# Editing a minibinder against a VPS37 C-terminal domain-containing protein

The target was a VPS37 C-terminal domain-containing protein from Ambrosia artemisiifolia.

Target sequence: MIIRTSELASAQEKLNDLTKQKAEILKSYSPGSLLHKLQESMDKTDEESETLHQQLLDKEIDLATFVQRYKKLRVVYHKRALTHLAAKTSVVG

Starting minibinder sequence: MSLINKLKKIIAEFLKKFNIDGSSSEASKELFELLEKIAKIEKKKKKVKKKKKKKKEEKIEKKLPKAVIKVFKKIDKFIKKHYKKLLA

Structure prediction before any mutation:
Amino acid sequence: MIIRTSELASAQEKLNDLTKQKAEILKSYSPGSLLHKLQESMDKTDEESETLHQQLLDKEIDLATFVQRYKKLRVVYHKRALTHLAAKTSVVG
Amino acid sequence: MSLINKLKKIIAEFLKKFNIDGSSSEASKELFELLEKIAKIEKKKKKVKKKKKKKKEEKIEKKLPKAVIKVFKKIDKFIKKHYKKLLA
Repeated sequence: MIIRTSELASAQEKLNDLTKQKAEILKSYSPGSLLHKLQESMDKTDEESETLHQQLLDKEIDLATFVQRYKKLRVVYHKRALTHLAAKTSVVG
Repeated sequence: MSLINKLKKIIAEFLKKFNIDGSSSEASKELFELLEKIAKIEKKKKKVKKKKKKKKEEKIEKKLPKAVIKVFKKIDKFIKKHYKKLLA
């Protein structure tokens, strides 16, 4: 009885450790991890967009250059936002 | 091509890429009001530039970039609202 109680405690600890390792592996490849990387990319693109705003206000670029560059950044942003949203609804169920 | 017409074309391109037609009339009204504001600022800039006098021209030149930035921020909200509707 005492041996079984001690062996049960050891098995429980090992199971907890394996469960923790499994959760870490699943988290690394999970849809949530992929969505997080998309969000980081979108945040970086937003930062670049704010830099273009400031460059325009500071007259470092002219209006034609701003419109051209800003258009490109916002197309990329919205394509990634749409992908993020589609992945969220189809994978995270 | 005037700035207004260039911006209208860019807005149409954004909306088309995301399958948003112009029938979204409430958000379209806000965008077109901002475009009208840009048109007025552009006309004032051209008048002041011919006279080249001076604190007034500088004030107008600051307003034009800010108004253009506002239009693009409204486009962003418009697109964001649209794809949230697709998933509701």

All structures and binding changes described here were computational predictions, and none was checked by experiment.

Design 1. Changing the binder's tyrosine 83 to arginine sharply reduced predicted binding. The tyrosine, in the third helix, had rested against the target's Leu82 and Leu85, whereas the variant could not be placed reliably on the target. A broad ring can cover leucines well, and a flexible, charged side chain was probably a poor substitute. The starting design remained the parent sequence.

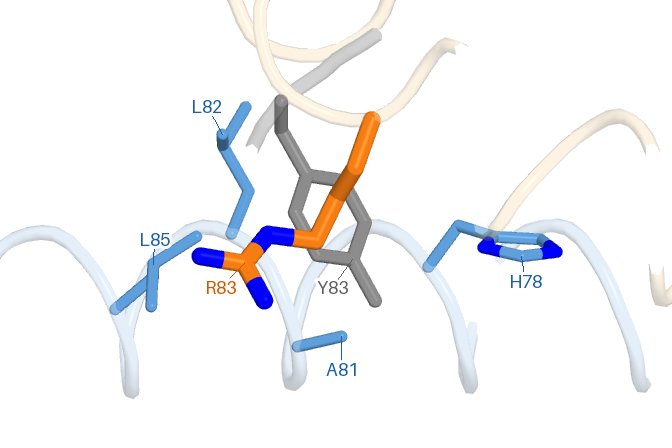
Tyrosine 83 to arginine, overlaid on the parent pose near target His78, Ala81, Leu82 and Leu85, with the old side chain gray, the new one orange and target residues blue. Here and below, any dashes link polar atoms that lie close in one sampled model; the description keeps to bonds found in a majority of the models.

Design 2. With phenylalanine 14 to leucine, in the binder's first helix, predicted binding was greatly reduced. The ring had lain against the target's Arg74 and Val75, and without it no dependable binding mode emerged. Leucine is also hydrophobic, but it is smaller and lacks the flat face that can lie along an arginine. The edit was dropped.

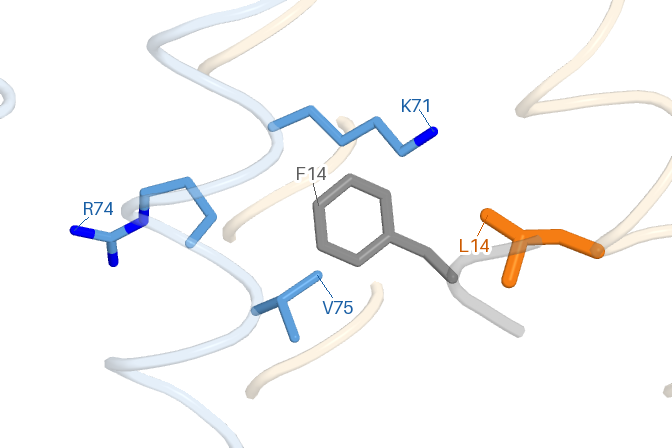
Phenylalanine 14 to leucine, overlaid on the parent pose beside target Lys71, Arg74 and Val75.

Design 3. Phenylalanine 18 to leucine left predicted binding essentially unchanged. The leucine, a turn further along the first helix, kept the ring's contact with target His78 but lost target Leu82. Elsewhere, binder Leu87 gained target Ala86, binder Lys66 lost target Leu57, and binder Lys17 approached the similarly charged target Lys71. A smaller hydrophobic residue seemed adequate here, but the edit was not kept.

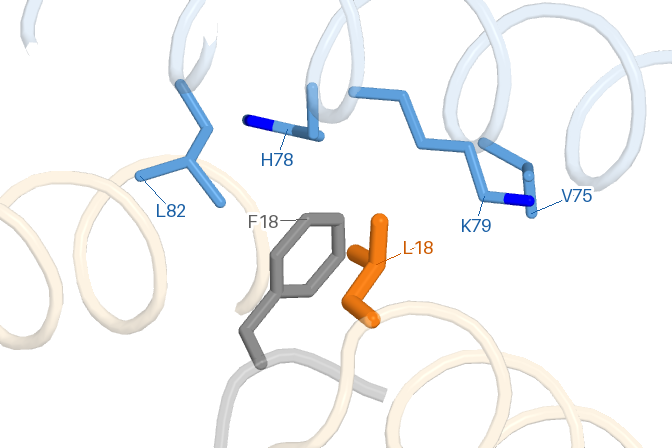
Phenylalanine 18 to leucine, with target Val75, His78, Lys79 and Leu82.

Design 4. Near the binder's C-terminus, leucine 87 to valine reduced predicted binding substantially. The leucine had reached the target's Leu85 and Thr89, while the valine variant had no convincing placement. Valine is shorter and less favorable in a helix, so lost reach or a frayed helix end could have been responsible. Leucine stayed.

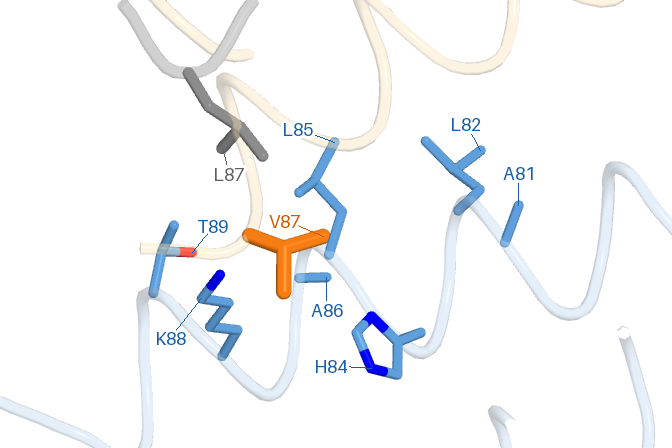
Leucine 87 to valine, overlaid on the parent pose near target Leu82, Leu85, Ala86 and Thr89.

Design 5. When glutamate 13 was changed to histidine, predicted binding was strongly reduced. This first-helix glutamate had only grazed the target's Lys71, yet the variant's position on the target became uncertain. So light a contact hardly explained the loss, although a negative charge can attract a lysine without close packing, and histidine is mostly neutral. The parent sequence was retained.

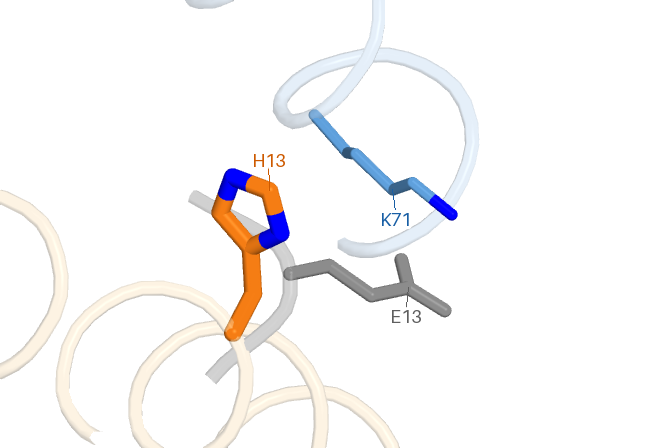
Glutamate 13 to histidine, overlaid on the parent pose beside target Lys71.

Design 6. Replacing phenylalanine 14 with methionine gave much reduced predicted binding. No trustworthy complex was obtained to replace the one in which the ring met target Arg74 and Val75. Methionine is longer and more adaptable than leucine, so the two results together suggested a need for aromatic shape and bulk. Phenylalanine was kept.

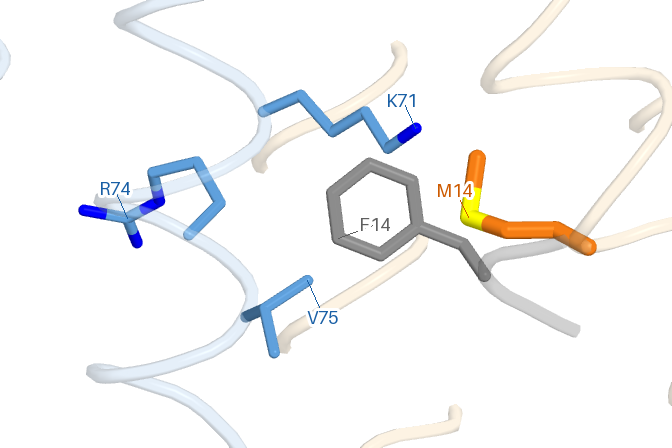
Phenylalanine 14 to methionine, overlaid on the parent pose with target Lys71, Arg74 and Val75.

Design 7. Glutamate 13 to methionine reduced predicted binding by a wide margin. The faint contact with target Lys71 again gave way to an unresolved binding mode. Histidine and methionine differ in shape and polarity, but both removed the negative charge, which made that the likeliest common cause in this lysine-rich binder. The edit was discarded.

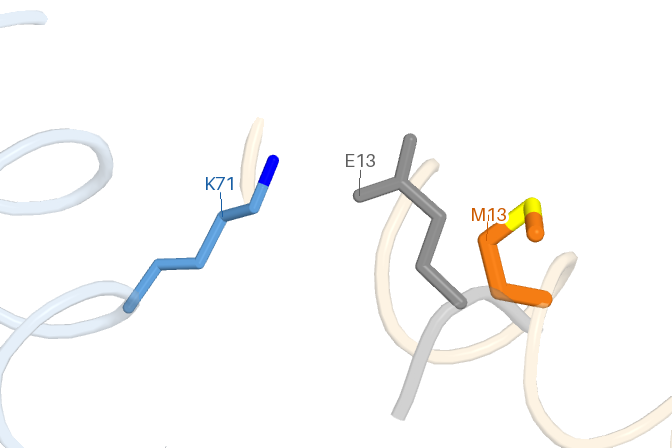
Glutamate 13 to methionine, overlaid on the parent pose next to target Lys71.

Design 8. After phenylalanine 18 to glutamate, predicted binding was severely reduced. The ring had covered target His78 and Leu82, and the charged variant found no reliable position. Since leucine had been tolerated, the site seemed to need a nonpolar side chain, perhaps because a carboxylate is costly to shield from water. The parent sequence stood.

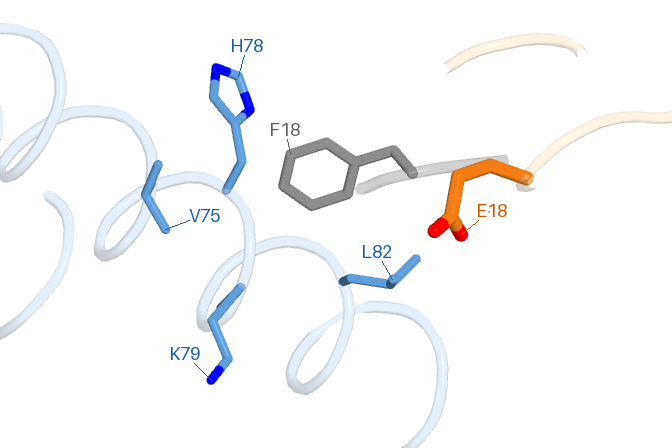
Phenylalanine 18 to glutamate, overlaid on the parent pose near target Val75, His78, Lys79 and Leu82.

Design 9. Exchanging isoleucine 69 for leucine, in the binder's third helix, greatly reduced predicted binding. The isoleucine had nestled among target His53, Leu56, Leu57 and Phe66, but the variant yielded no credible complex. The two residues have the same size and differ in where they branch, so leucine's forked tip may have fitted this crowded site badly. The edit was rejected.

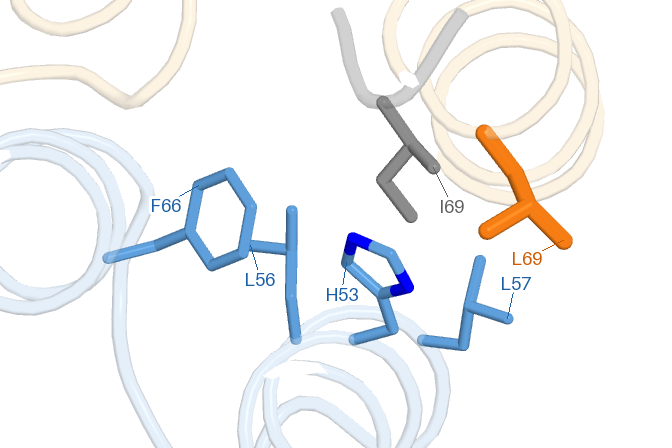
Isoleucine 69 to leucine, overlaid on the parent pose among target His53, Leu56, Leu57 and Phe66.

Design 10. Phenylalanine 72 to proline brought a large reduction in predicted binding. The ring had pressed against target Val67 and Tyr70, and the variant could not be positioned with any certainty. Proline removed the aromatic surface and also the backbone amide hydrogen needed within the third helix, and either loss could have mattered. The edit went no further.

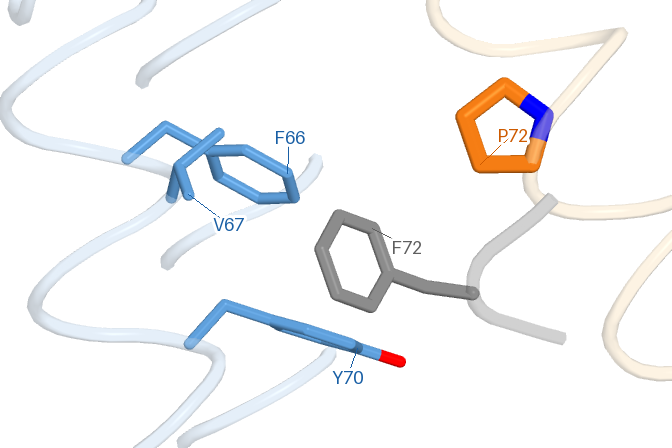
Phenylalanine 72 to proline, overlaid on the parent pose by target Phe66, Val67 and Tyr70.

Design 11. With lysine 6 to glutamine, in the first helix, predicted binding was greatly improved. The lysine had made no lasting contact, and the glutamine only brushed target Val67. Elsewhere, binder Phe72 gained target Lys71 and binder Tyr83 formed a hydrogen bond to target His78, although binder Lys66 lost target Leu57 and binder Lys17 neared the positive target Lys79. Removing a positive charge may have let the binder settle against a face rich in basic residues. This design became the parent sequence.

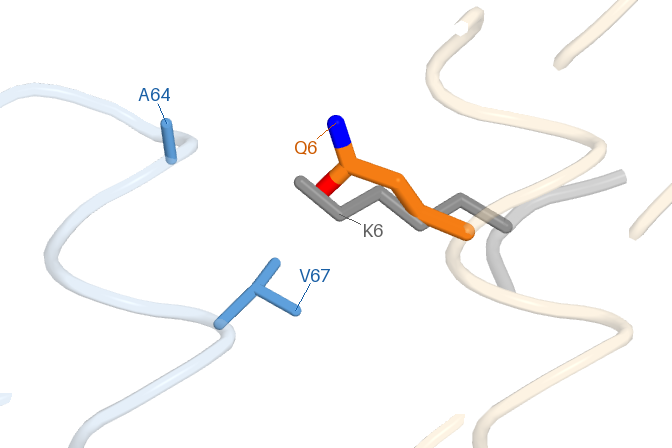
Lysine 6 to glutamine, with target Ala64 and Val67.

Design 12. Changing proline 65 to lysine improved predicted binding. In the third helix, the proline had simply rested on target Leu56. The lysine preserved that contact and added a hydrogen bond to the same leucine's backbone, while binder Lys80 moved near the like-charged target Arg74. Lysine's long stem and polar tip plausibly suited this spot, and removing proline may also have steadied the helix. The edit joined Gln6 in the parent sequence.

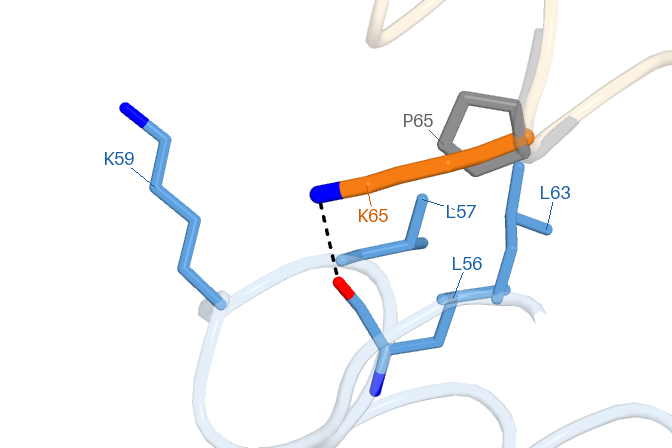
Proline 65 to lysine, with target Leu56, Leu57, Lys59 and Leu63.

Design 13. Predicted binding was about the same after leucine 3 to isoleucine. Near the binder's N-terminus, the leucine had only skimmed target Leu63 and Val67, and the isoleucine sat more firmly against both. Closer packing at this edge of the interface apparently added little, and the edit was not adopted.

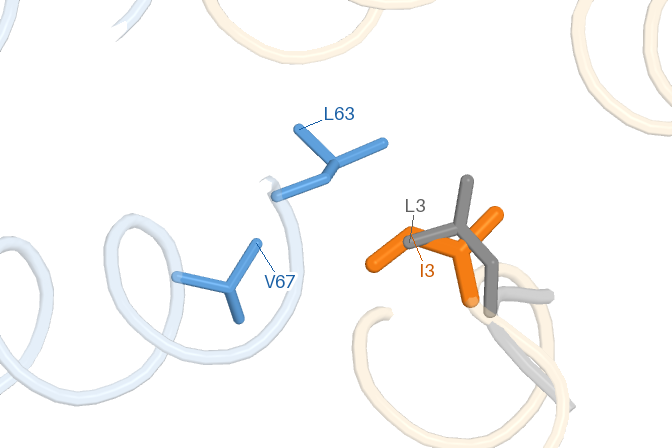
Leucine 3 to isoleucine, beside target Leu63 and Val67.

Design 14. Glutamine 6 to serine left predicted binding effectively unchanged. In the current parent sequence the glutamine lay against target Val67, whereas the shorter serine made no persistent contact. This suggested that the earlier gain at position 6 came mainly from removing lysine, with glutamine's own contact contributing little. Glutamine was retained.

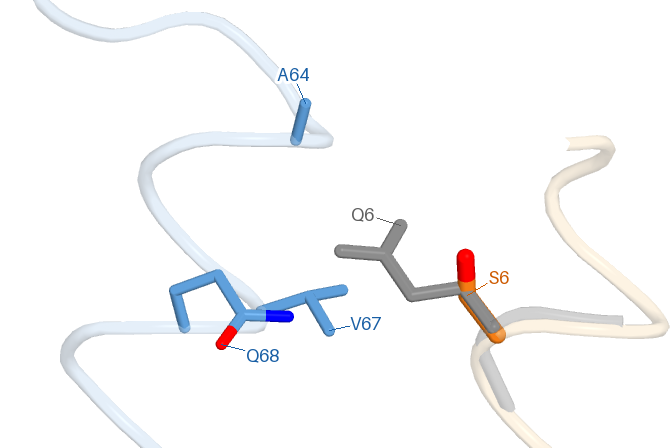
Glutamine 6 to serine, with target Ala64, Val67 and Gln68.

Design 15. On changing isoleucine 69 to methionine, predicted binding was improved. The methionine kept target His53 and Phe66, gave up target Leu56 and Leu57, and reached target Tyr70. Binder Val68 and Phe72 lost touch with target Phe66, and binder Lys80 no longer sat close to target Arg74. An unbranched, flexible chain with a polarizable sulfur may have fitted among the aromatic rings in a way that leucine could not, and the eased repulsion may have helped. The edit was carried into the parent sequence.

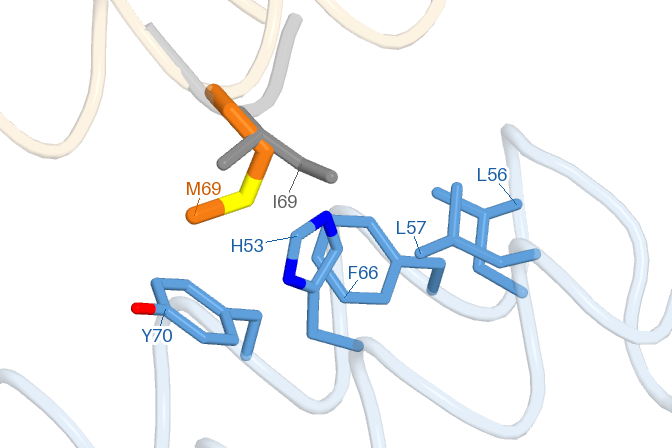
Isoleucine 69 to methionine, among target His53, Leu56, Leu57, Phe66 and Tyr70.

Design 16. Shortening isoleucine 79 to valine made no appreciable difference to predicted binding. Both side chains, in the third helix, touched target His78, so the extra carbon of isoleucine seemed dispensable. The parent sequence was left as it was.

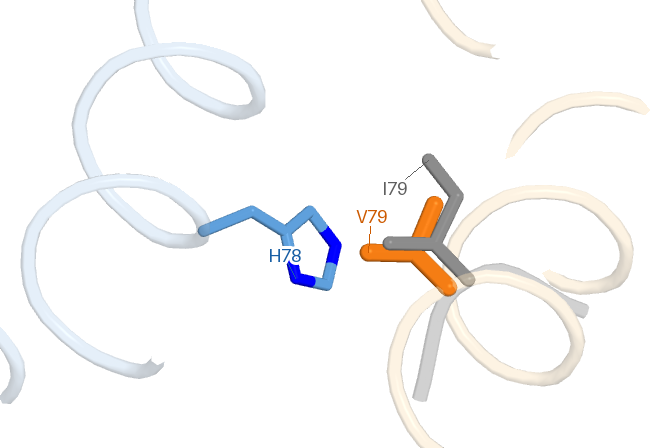
Isoleucine 79 to valine, next to target His78.

Design 17. For lysine 73 to arginine, predicted binding was largely unchanged. This third-helix lysine had no stable partner in the parent sequence, and the arginine made only glancing contact with target His53. The edit preserved the charge and added little surface, which probably explained the indifference. It was not kept.

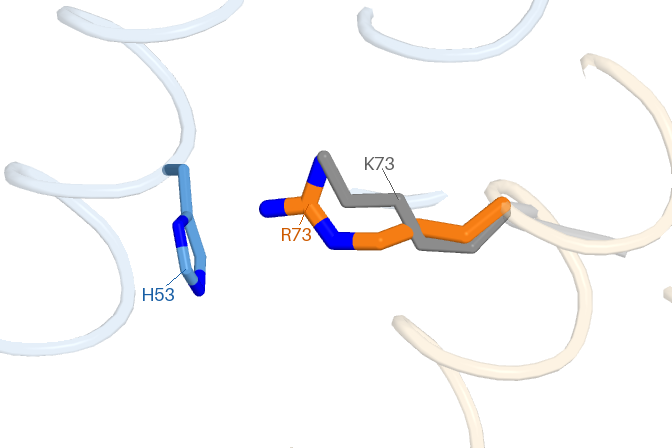
Lysine 73 to arginine, near target His53.

The best design overall was design 15, which combined lysine 6 to glutamine, proline 65 to lysine and isoleucine 69 to methionine. Its predicted binding was greatly improved over the start, and its interface was modelled with confidence.

Final minibinder sequence: MSLINQLKKIIAEFLKKFNIDGSSSEASKELFELLEKIAKIEKKKKKVKKKKKKKKEEKIEKKLKKAVMKVFKKIDKFIKKHYKKLLA

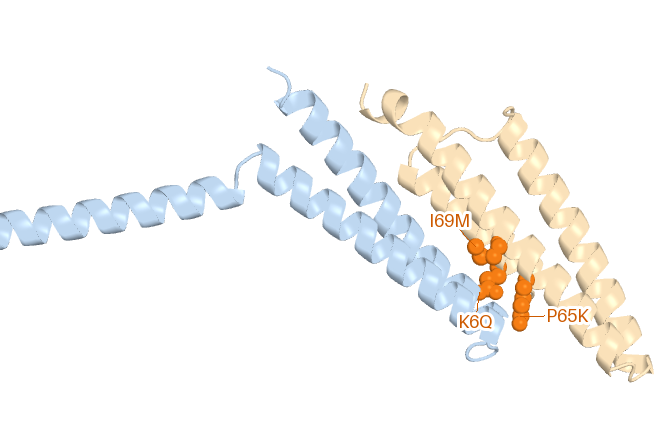
The whole final complex, with the target pale blue, the binder pale orange and the side chains that differ from the start shown as orange spheres.

The predictions favored a binder that laid large nonpolar side chains along the target's helical face. Binder Phe14 met target Lys71, Arg74 and Val75, binder Phe72 met target Val67, Tyr70 and Lys71, and binder Met69 met target His53, Phe66 and Tyr70. Further along, binder Tyr83 and Leu87 covered the patch around target Leu82, and binder position 18 accepted either phenylalanine or leucine beside target His78.

Polar groups completed the modelled interface. Binder Glu13, Glu58 and Asp76 formed salt bridges with target Lys71, Lys59 and Arg74, respectively, although only Glu13 was tested by editing. Binder Lys65 hydrogen-bonded to the backbone of target Leu56, and position 6 did best with a neutral polar residue. Positions 3, 73 and 79 tolerated conservative swaps.

On the binder, the predictions argued against lysine at 6, losing the acid at 13 or the ring at 14, glutamate at 18, leucine at 69, proline at 65 or 72, arginine at 83 and valine at 87. They favored hydrophobic side chains shaped to each site, with acidic partners for the target's basic residues.